Designing a minibinder against an OsmC family peroxiredoxin

How can a small protein grip a surface that mixes charged side chains, hydrophobic patches and the exposed backbone of a β-strand? Each asks for different chemistry, and covering a polar group costs water contacts that the binder has to replace. This is the problem posed by our site on an OsmC family peroxiredoxin from Chloroflexota. All structures and outcomes here come from computation, with nothing measured experimentally.

Target sequence: MAQEISAQVVLQEDRRFSGTAGSGYSVQLDGAVEVGSQSGLTPMEMMLIGLAGCSAMDVVSILEKKRQPVQGLEVRAFGNRRDTYPTVFESVTLEYIVRGEGIEPEDVEQAIHLSRERYCPVWAMLGESANITATFQLVQEEAAPMPGD

Starting binder: GRVLDEVRSRDRQRMVYIAENERPRDGRYYDVRELVYRYDPRNNRGELPWRPLERFYREDDARRYLERYRREFQQ

In silico complex, binder last:
């Protein structure tokens, strides 16, 4: 059965809003620097967090299934907006920072590709109007320096 | 969309594949896309810049298009 999800936003003051999902969790929203008070996320920032978060969940799950020794994952999103209204994202770059020793780059490539083509609904929705591309960085723990090196 | 078939170049840096899509107003169509995988082990950084190649409305046409890449990549 399809399950409804819901959200609401309630004006507090000026451009500050409290957003609450049907799950009961909340986030603070505010206007951009020009009109806001820097007390919350802008709606466009929320869109980028949604995309990065959705894909991050795919990638961590896929890499676990591939038995990759993931010790951490950060996904950053960088959006470029057009100059005319509505100022939609024209492009978004996702940067995946994958921490772990011995991570196979081909498995990371496949995880990101599967997120794009199969699993991430936010990517599917935003990708209809924005060009979304990806980069990744593998990060390993450095060995402690040895005396005399 | 759903990946129906794919081929990779010998150096595994290029993949060409068929993505099946279905939209309420557009019906079913088949995008052939290229993913150019680039990984630099000197800085442990990779890139995935998907590139659209061609769209088809018949699966057979998309598969015929992909077969040219399959032959090219296998040489």
């Amino acid at each position: 059965m399809a399950q409804e999800i819901s959200a609401q936003v309630v004006l507090q003051e000026d451009r500050r809003f409290s957003g609450t999902a049907g799950s009961g969790y909340s986030v603070q929203l505010d206007g951009a620097v020009e009109v806001g008070s820097q007390s919350g996320l802008t709606p466009m920032e929320m869109m980028l967090i949604g995309l990065a978060g959705c894909s991050a969940m795919d990638v961590v799950s896929i890499l676990e299934k591939k038995r990759q020794p993931v010790q951490g994952l950060e996904v950053r999103a960088f959006g470029n907006r057009r100059d005319t209204y509505p100022t939609v994202f024209e492009s978004v770059t996702l940067e995946y920072i994958v921490r772990g020793e011995g991570i196979e780059p081909e498995d990371v490539e496949q995880a990101i590709h599967l997120s794009r083509e199969r699993y991430c609904p936010v990517w599917a929705m935003l990708g209809e109007s924005a060009n979304i591309t990806a980069t990744f960085q593998l990060v390993q723990e450095e060995a402690a320096p040895m005396p005399g090196d | 969309g759903r990946v129906l078939d794919e081929v990779r170049s010998r150096d595994r840096q290029r993949m060409v594949y068929i993505a099946e899509n279905e939209r309420p107003r557009d019906g079913r169509y088949y995008d052939v896309r290229e993913l150019v995988y680039r990984y630099d082990p000197r800085n442990n950084r990779g890139e995935l810049p998907w590139r659209p190649l061609e769209r088809f409305y018949r699966e057979d046409d998309a598969r015929r298009y992909l077969e040219r890449y399959r032959r090219e990549f296998q040489q």

The binder has 75 residues, so any higher number below belongs to the target. Its fourth strand pairs with the target strand running from A134 to L138, while its other strands face the helix carrying P105, E109, H113 and E117. Each candidate is built on the baseline, the best design so far, and compared with it.

1. V3I, M15L and N44R together come out ahead in the prediction. On the first strand, I3 reaches the target's E117, while L15 on the second rests against H113 as methionine did. R44 keeps the fourth strand's backbone hydrogen bonds to Q137 and L138, and its longer side chain also lies against Q140. The added packing may explain the gain, and all three edits enter the baseline.

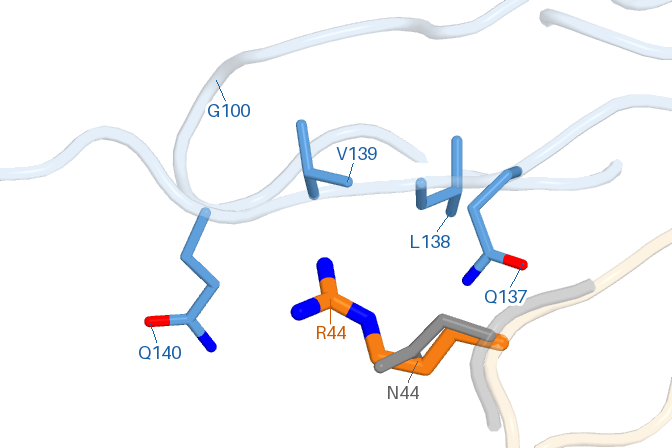
N44R near target Q137, L138 and Q140, with the old side chain gray, the new one orange and target residues blue. In every panel, a dashed line is a polar contact in that particular model; the description keeps to bonds found in a majority of the models.

2. With R8Y, Y29M and L48Y, the candidate ranks far worse and has no reliable docked structure. In the baseline, R8 forms a salt bridge with E109, Y29 only grazes E128, and L48 nestles among E109, I112 and F136. Lost charge pairing or crowding by the tyrosine at 48 could be responsible.

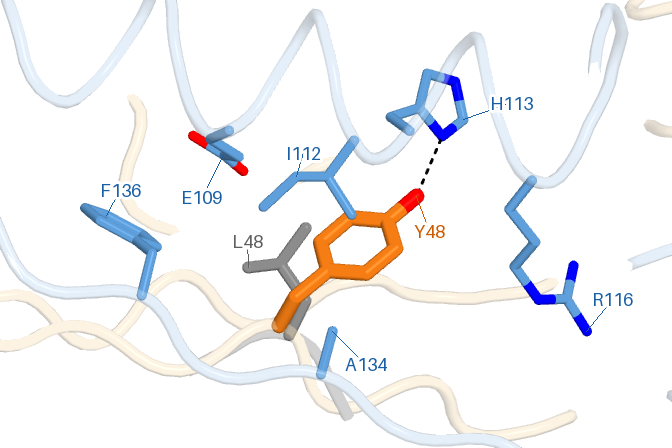
L48Y with target E109, I112, A134 and F136.

3. R44N with W50Y is predicted to diminish binding. N44 gives up the contact with Q140. At the end of the fourth strand, tyrosine retains tryptophan's hydrogen bond to H113 and its contact with R116, but no longer covers I112, W123, T133 or A134. Either loss could matter.

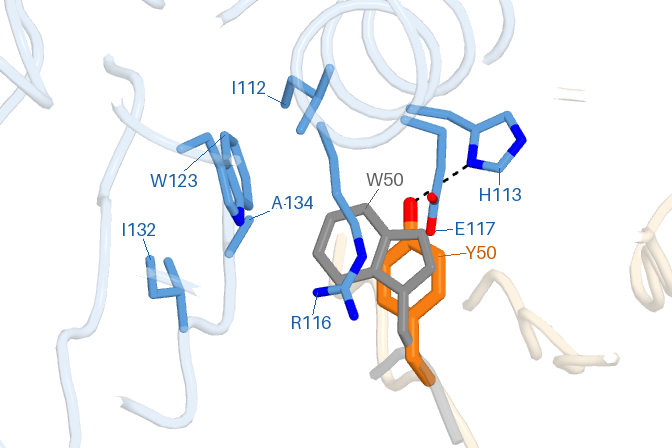
W50Y with target I112, H113, R116 and W123.

4. R12K and Y39L fall far behind in the prediction, and the complex cannot be modelled with confidence. The baseline's loop residue R12 pairs with E106, and Y39 on the third strand covers P105, F136 and L138. Lysine keeps the charge, so I suspect the leucine, which may be too small to span that hydrophobic patch.

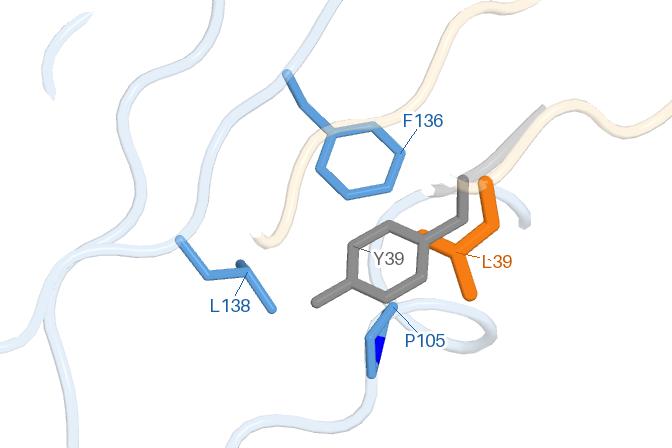
Y39L with target P105, F136 and L138.

5. The candidate carrying R8N, R44S and G46F is expected to be a much weaker binder. No dependable binding geometry emerges. The edits remove the charge facing E109, shorten the side chain beside Q140, and put a bulky ring where G46 hydrogen-bonds to the backbone of F136, possibly obstructing strand pairing.

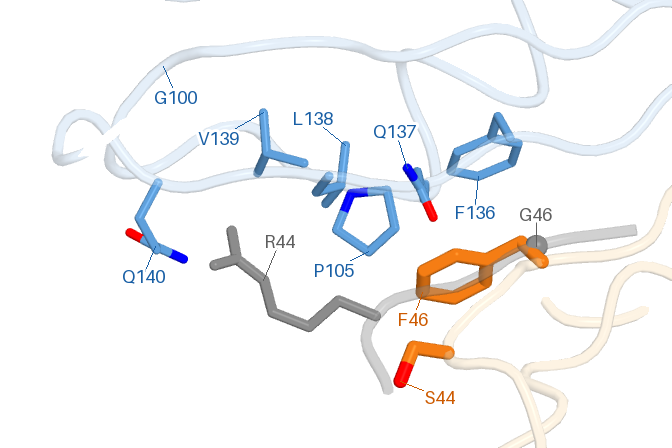
G46F and R44S with target F136, Q137, L138 and Q140.

6. A19R and L35E rank far worse. On the second strand, R19 gains a salt bridge to E117. On the third, E35 forms polar bonds with H113 and R116, but places a negative charge beside E109, where leucine had packed. Repulsion and the cost of burying charge may outweigh the new bonds, and the R12–E106 bridge also disappears.

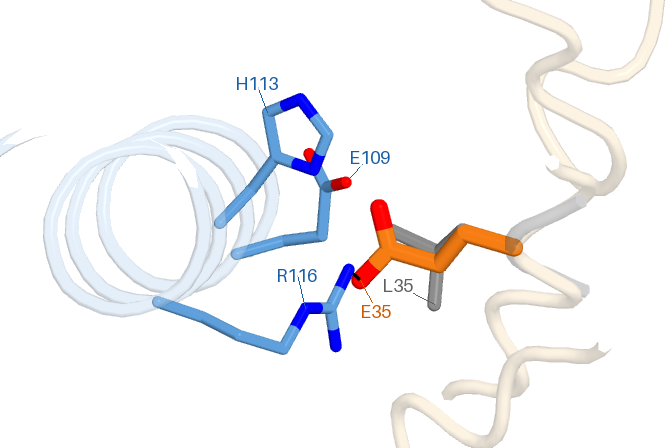
L35E with target E109, H113 and R116.

7. R12K with E47D leaves the ranking essentially unchanged, so the baseline stays. K12 loses the bridge to E106, while D47 on the fourth strand settles against T135. The bridge therefore looks dispensable, which strengthens the case against Y39L in candidate 4.

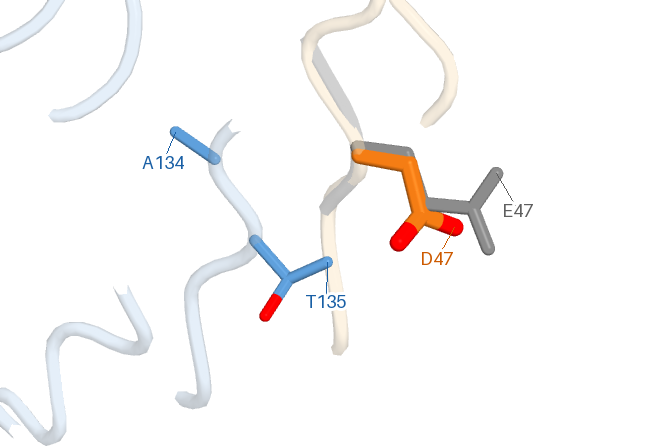
E47D with target A134 and T135.

8. Y37F, E47T, P49D and W50Y are predicted to boost binding, and become the baseline. On the third strand, F37 trades a hydrogen bond to the backbone of P105 for packing against that residue, while staying on E109 and F136. T47, a good strand former, contacts T135, and D49 makes no lasting target contact. Y50 keeps to H113 and R116. No edit can be credited alone, but tryptophan's wider footprint is evidently not essential in this combination.

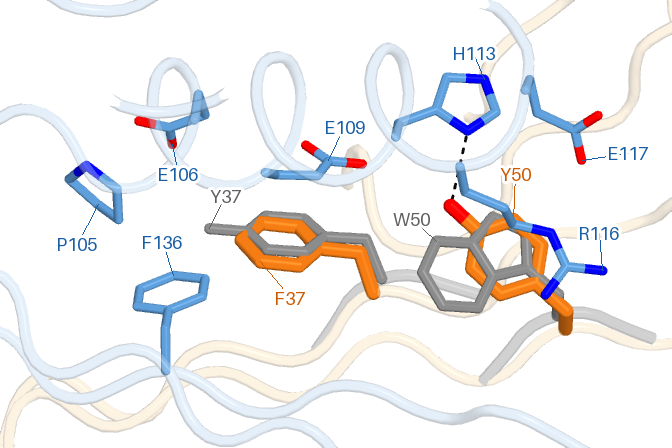
W50Y and Y37F with target P105, E109, H113, R116 and F136.

9. For R23Y, R33K and T47R, the prediction is about level with the baseline, which is retained. Y23 leaves E128 and only brushes A124. K33 preserves the third strand's salt bridge to E117, still near the like charge of R116, and R47 lies on T135 as threonine did. These positions seem tolerant, unless opposing effects cancel.

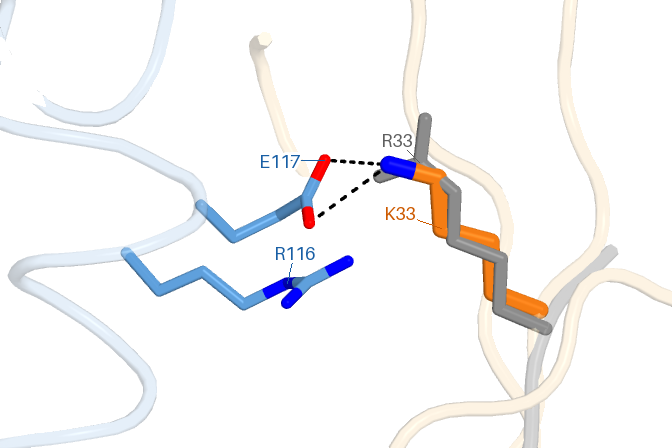
R33K with target R116 and E117.

10. Combining R2H, L15F, R23Y and D49Q gives a weaker predicted binder. Positions 2 and 49 have little target contact before or after, and Y23 again leaves E128, as it did in the neutral candidate 9. The more telling change is that F15 loses leucine's contact with H113, suggesting that the ring fits poorly there.

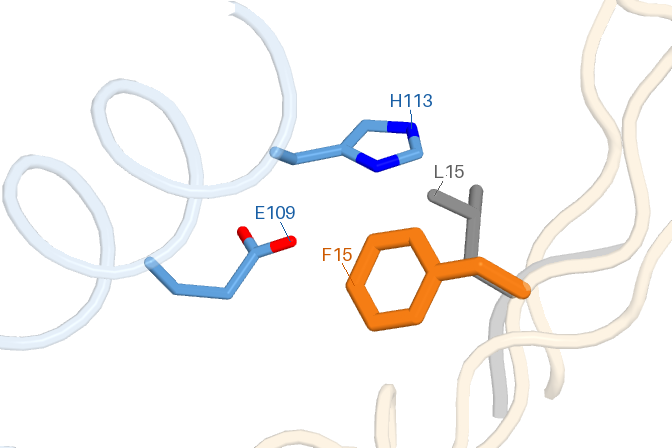
L15F with target E109 and H113.

11. F37Y, R44N and G46A come out behind in the prediction. Y37 stops packing against P105, and N44 loses both Q140 and the hydrogen bond to Q137. A46 remains paired with F136 and adds packing, yet neighbouring N43 lets go of Q137 and Y39 of L138. This end of the paired strands appears to loosen.

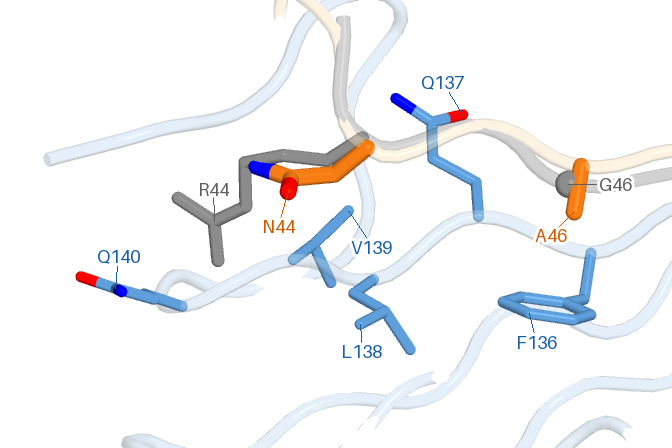
R44N and G46A with target F136, Q137, L138 and Q140.

12. R23Y, L35A and F37I rank worse. Besides the familiar departure of position 23 from E128, A35 no longer reaches E109 or H113, and I37 keeps E109 but loses P105 and F136. Both replacements on the third strand are hydrophobic, so size and shape probably matter as well.

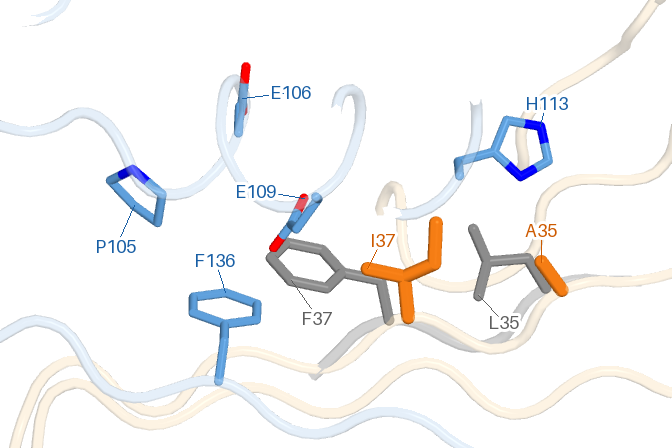
F37I and L35A with target P105, E109, H113 and F136.

13. R2S, F37K and G46V are predicted to diminish binding sharply. S2 remains peripheral. K37 forms salt bridges with E106 and E109 but abandons P105 and F136, and Y39 loses those same partners, although V46 packs against F136 and keeps its backbone bond. The new ion pairs seem a poor exchange for aromatic cover.

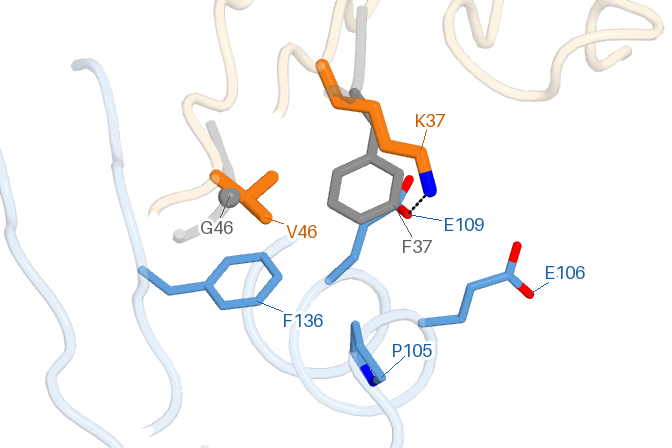
F37K and G46V with target P105, E106, E109 and F136.

14. With L35R and R44N, the candidate is expected to bind more weakly. R35 pairs with E109 but leaves H113, and R8 loses its own bridge to E109, so one ion pair merely replaces another. N44 again falls short of Q140.

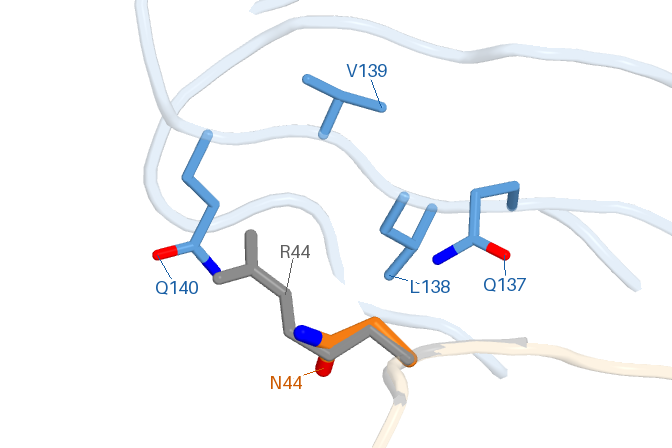
R44N with target Q137, L138 and Q140.

15. L35V, Y39L, R44Q and L48S rank far worse, with no trustworthy placement on the target. All four shrink side chains that contact it in the baseline: L35 at H113, Y39 at P105, R44 at Q140 and L48 at I112. So much lost packing could well undo the interface.

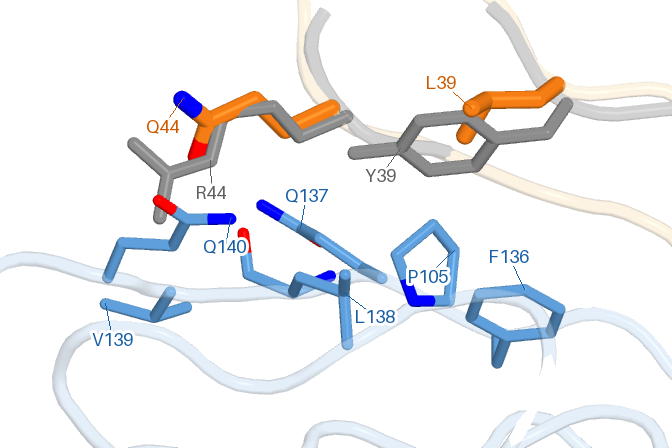
R44Q and Y39L with target P105, F136, L138 and Q140.

16. A19L and N21L yield a stronger predicted binder and are carried forward as the baseline. On the second strand, L19 packs against E117, which alanine scarcely reached, presumably using the glutamate's nonpolar stem. G1 gains a backbone hydrogen bond to E117, while I3 withdraws from H113 and E117. L21 makes no persistent target contact, so the contacts cannot explain any part it plays.

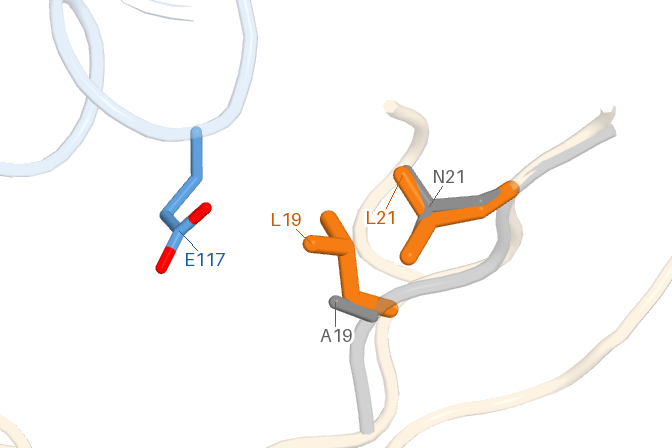
A19L and N21L with target E117.

17. Y17R, L35V and R44F land far behind in the prediction, without a credible bound structure. In the baseline, Y17 on the second strand lies across H113 and E117 and hydrogen-bonds to the latter, a dual role that flexible arginine may not reproduce. The shorter V35, or the ring replacing R44 beside L138 and Q140, could also be responsible.

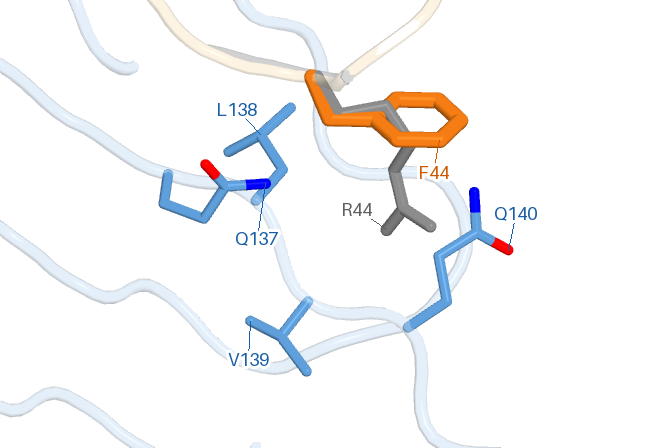
R44F with target Q137, L138 and Q140.

18. L35I with R44N ranks worse. I35 keeps H113 but loses E109, while F37 comes away from P105 and F136 and the R8 salt bridge breaks. Branching close to the backbone may disturb the neighbouring side chains. N44 lacks the Q140 contact, and every candidate restoring it has fallen behind, though always alongside other edits.

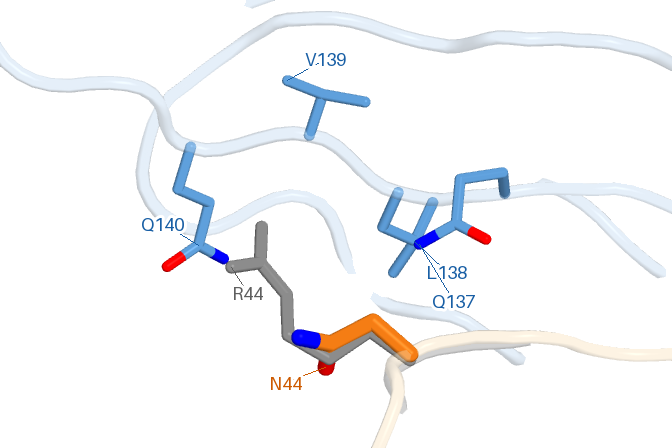
R44N with target Q137, L138 and Q140.

19. R2E, R8Y and L48E are expected to weaken binding greatly. E2 gains a salt bridge to R118, but Y8 forfeits the one to E109. E48 keeps its backbone bond to A134, yet loses F136 and brings a carboxylate up against I112 and E109. Like charge in a largely hydrophobic niche is a plausible cause.

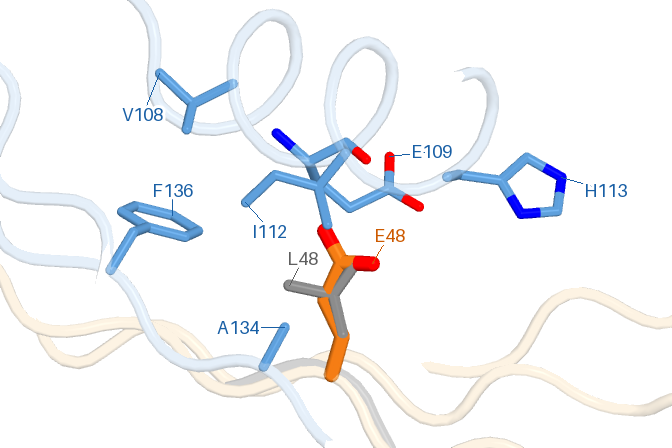
L48E with target E109, I112, A134 and F136.

The best design overall is candidate 16, which ranks far better than the start and has a confidently predicted interface. It carries V3I, M15L, A19L, N21L, Y37F, N44R, E47T, P49D and W50Y.

Final binder: GRILDEVRSRDRQRLVYILELERPRDGRYYDVRELVFRYDPRNRRGTLDYRPLERFYREDDARRYLERYRREFQQ

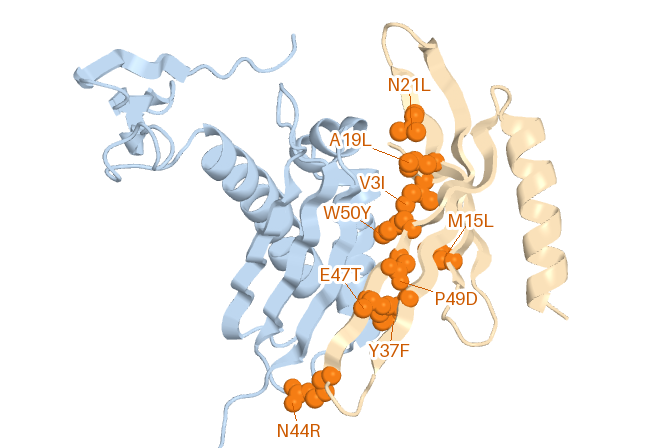
The final complex, with the target pale blue, the binder pale orange and side chains that differ from the start as orange spheres.

Because edits always came in groups, what this target wants from each position remains an inference. The predictions favor a fourth strand paired with target A134, F136 and L138, with glycine at binder position 46 and arginine at 44 reaching Q140. Beside it, they favor aromatic F37 and Y39 over P105, F136 and L138, and L48 against I112 and F136. Along the target helix, they favor leucines at 15, 19 and 35 and tyrosines at 17 and 50, covering H113 and the stems of the charged side chains around it.

Positive charge suits the rim, where R8 meets E109 and arginine or lysine at 33 meets E117, while positions 12, 23 and 47 appear more forgiving. The predictions argue against charge at 35, 37 or 48, smaller side chains at 35, 37 or 39, and added bulk at 46, even when an edit offers a new salt bridge or contact.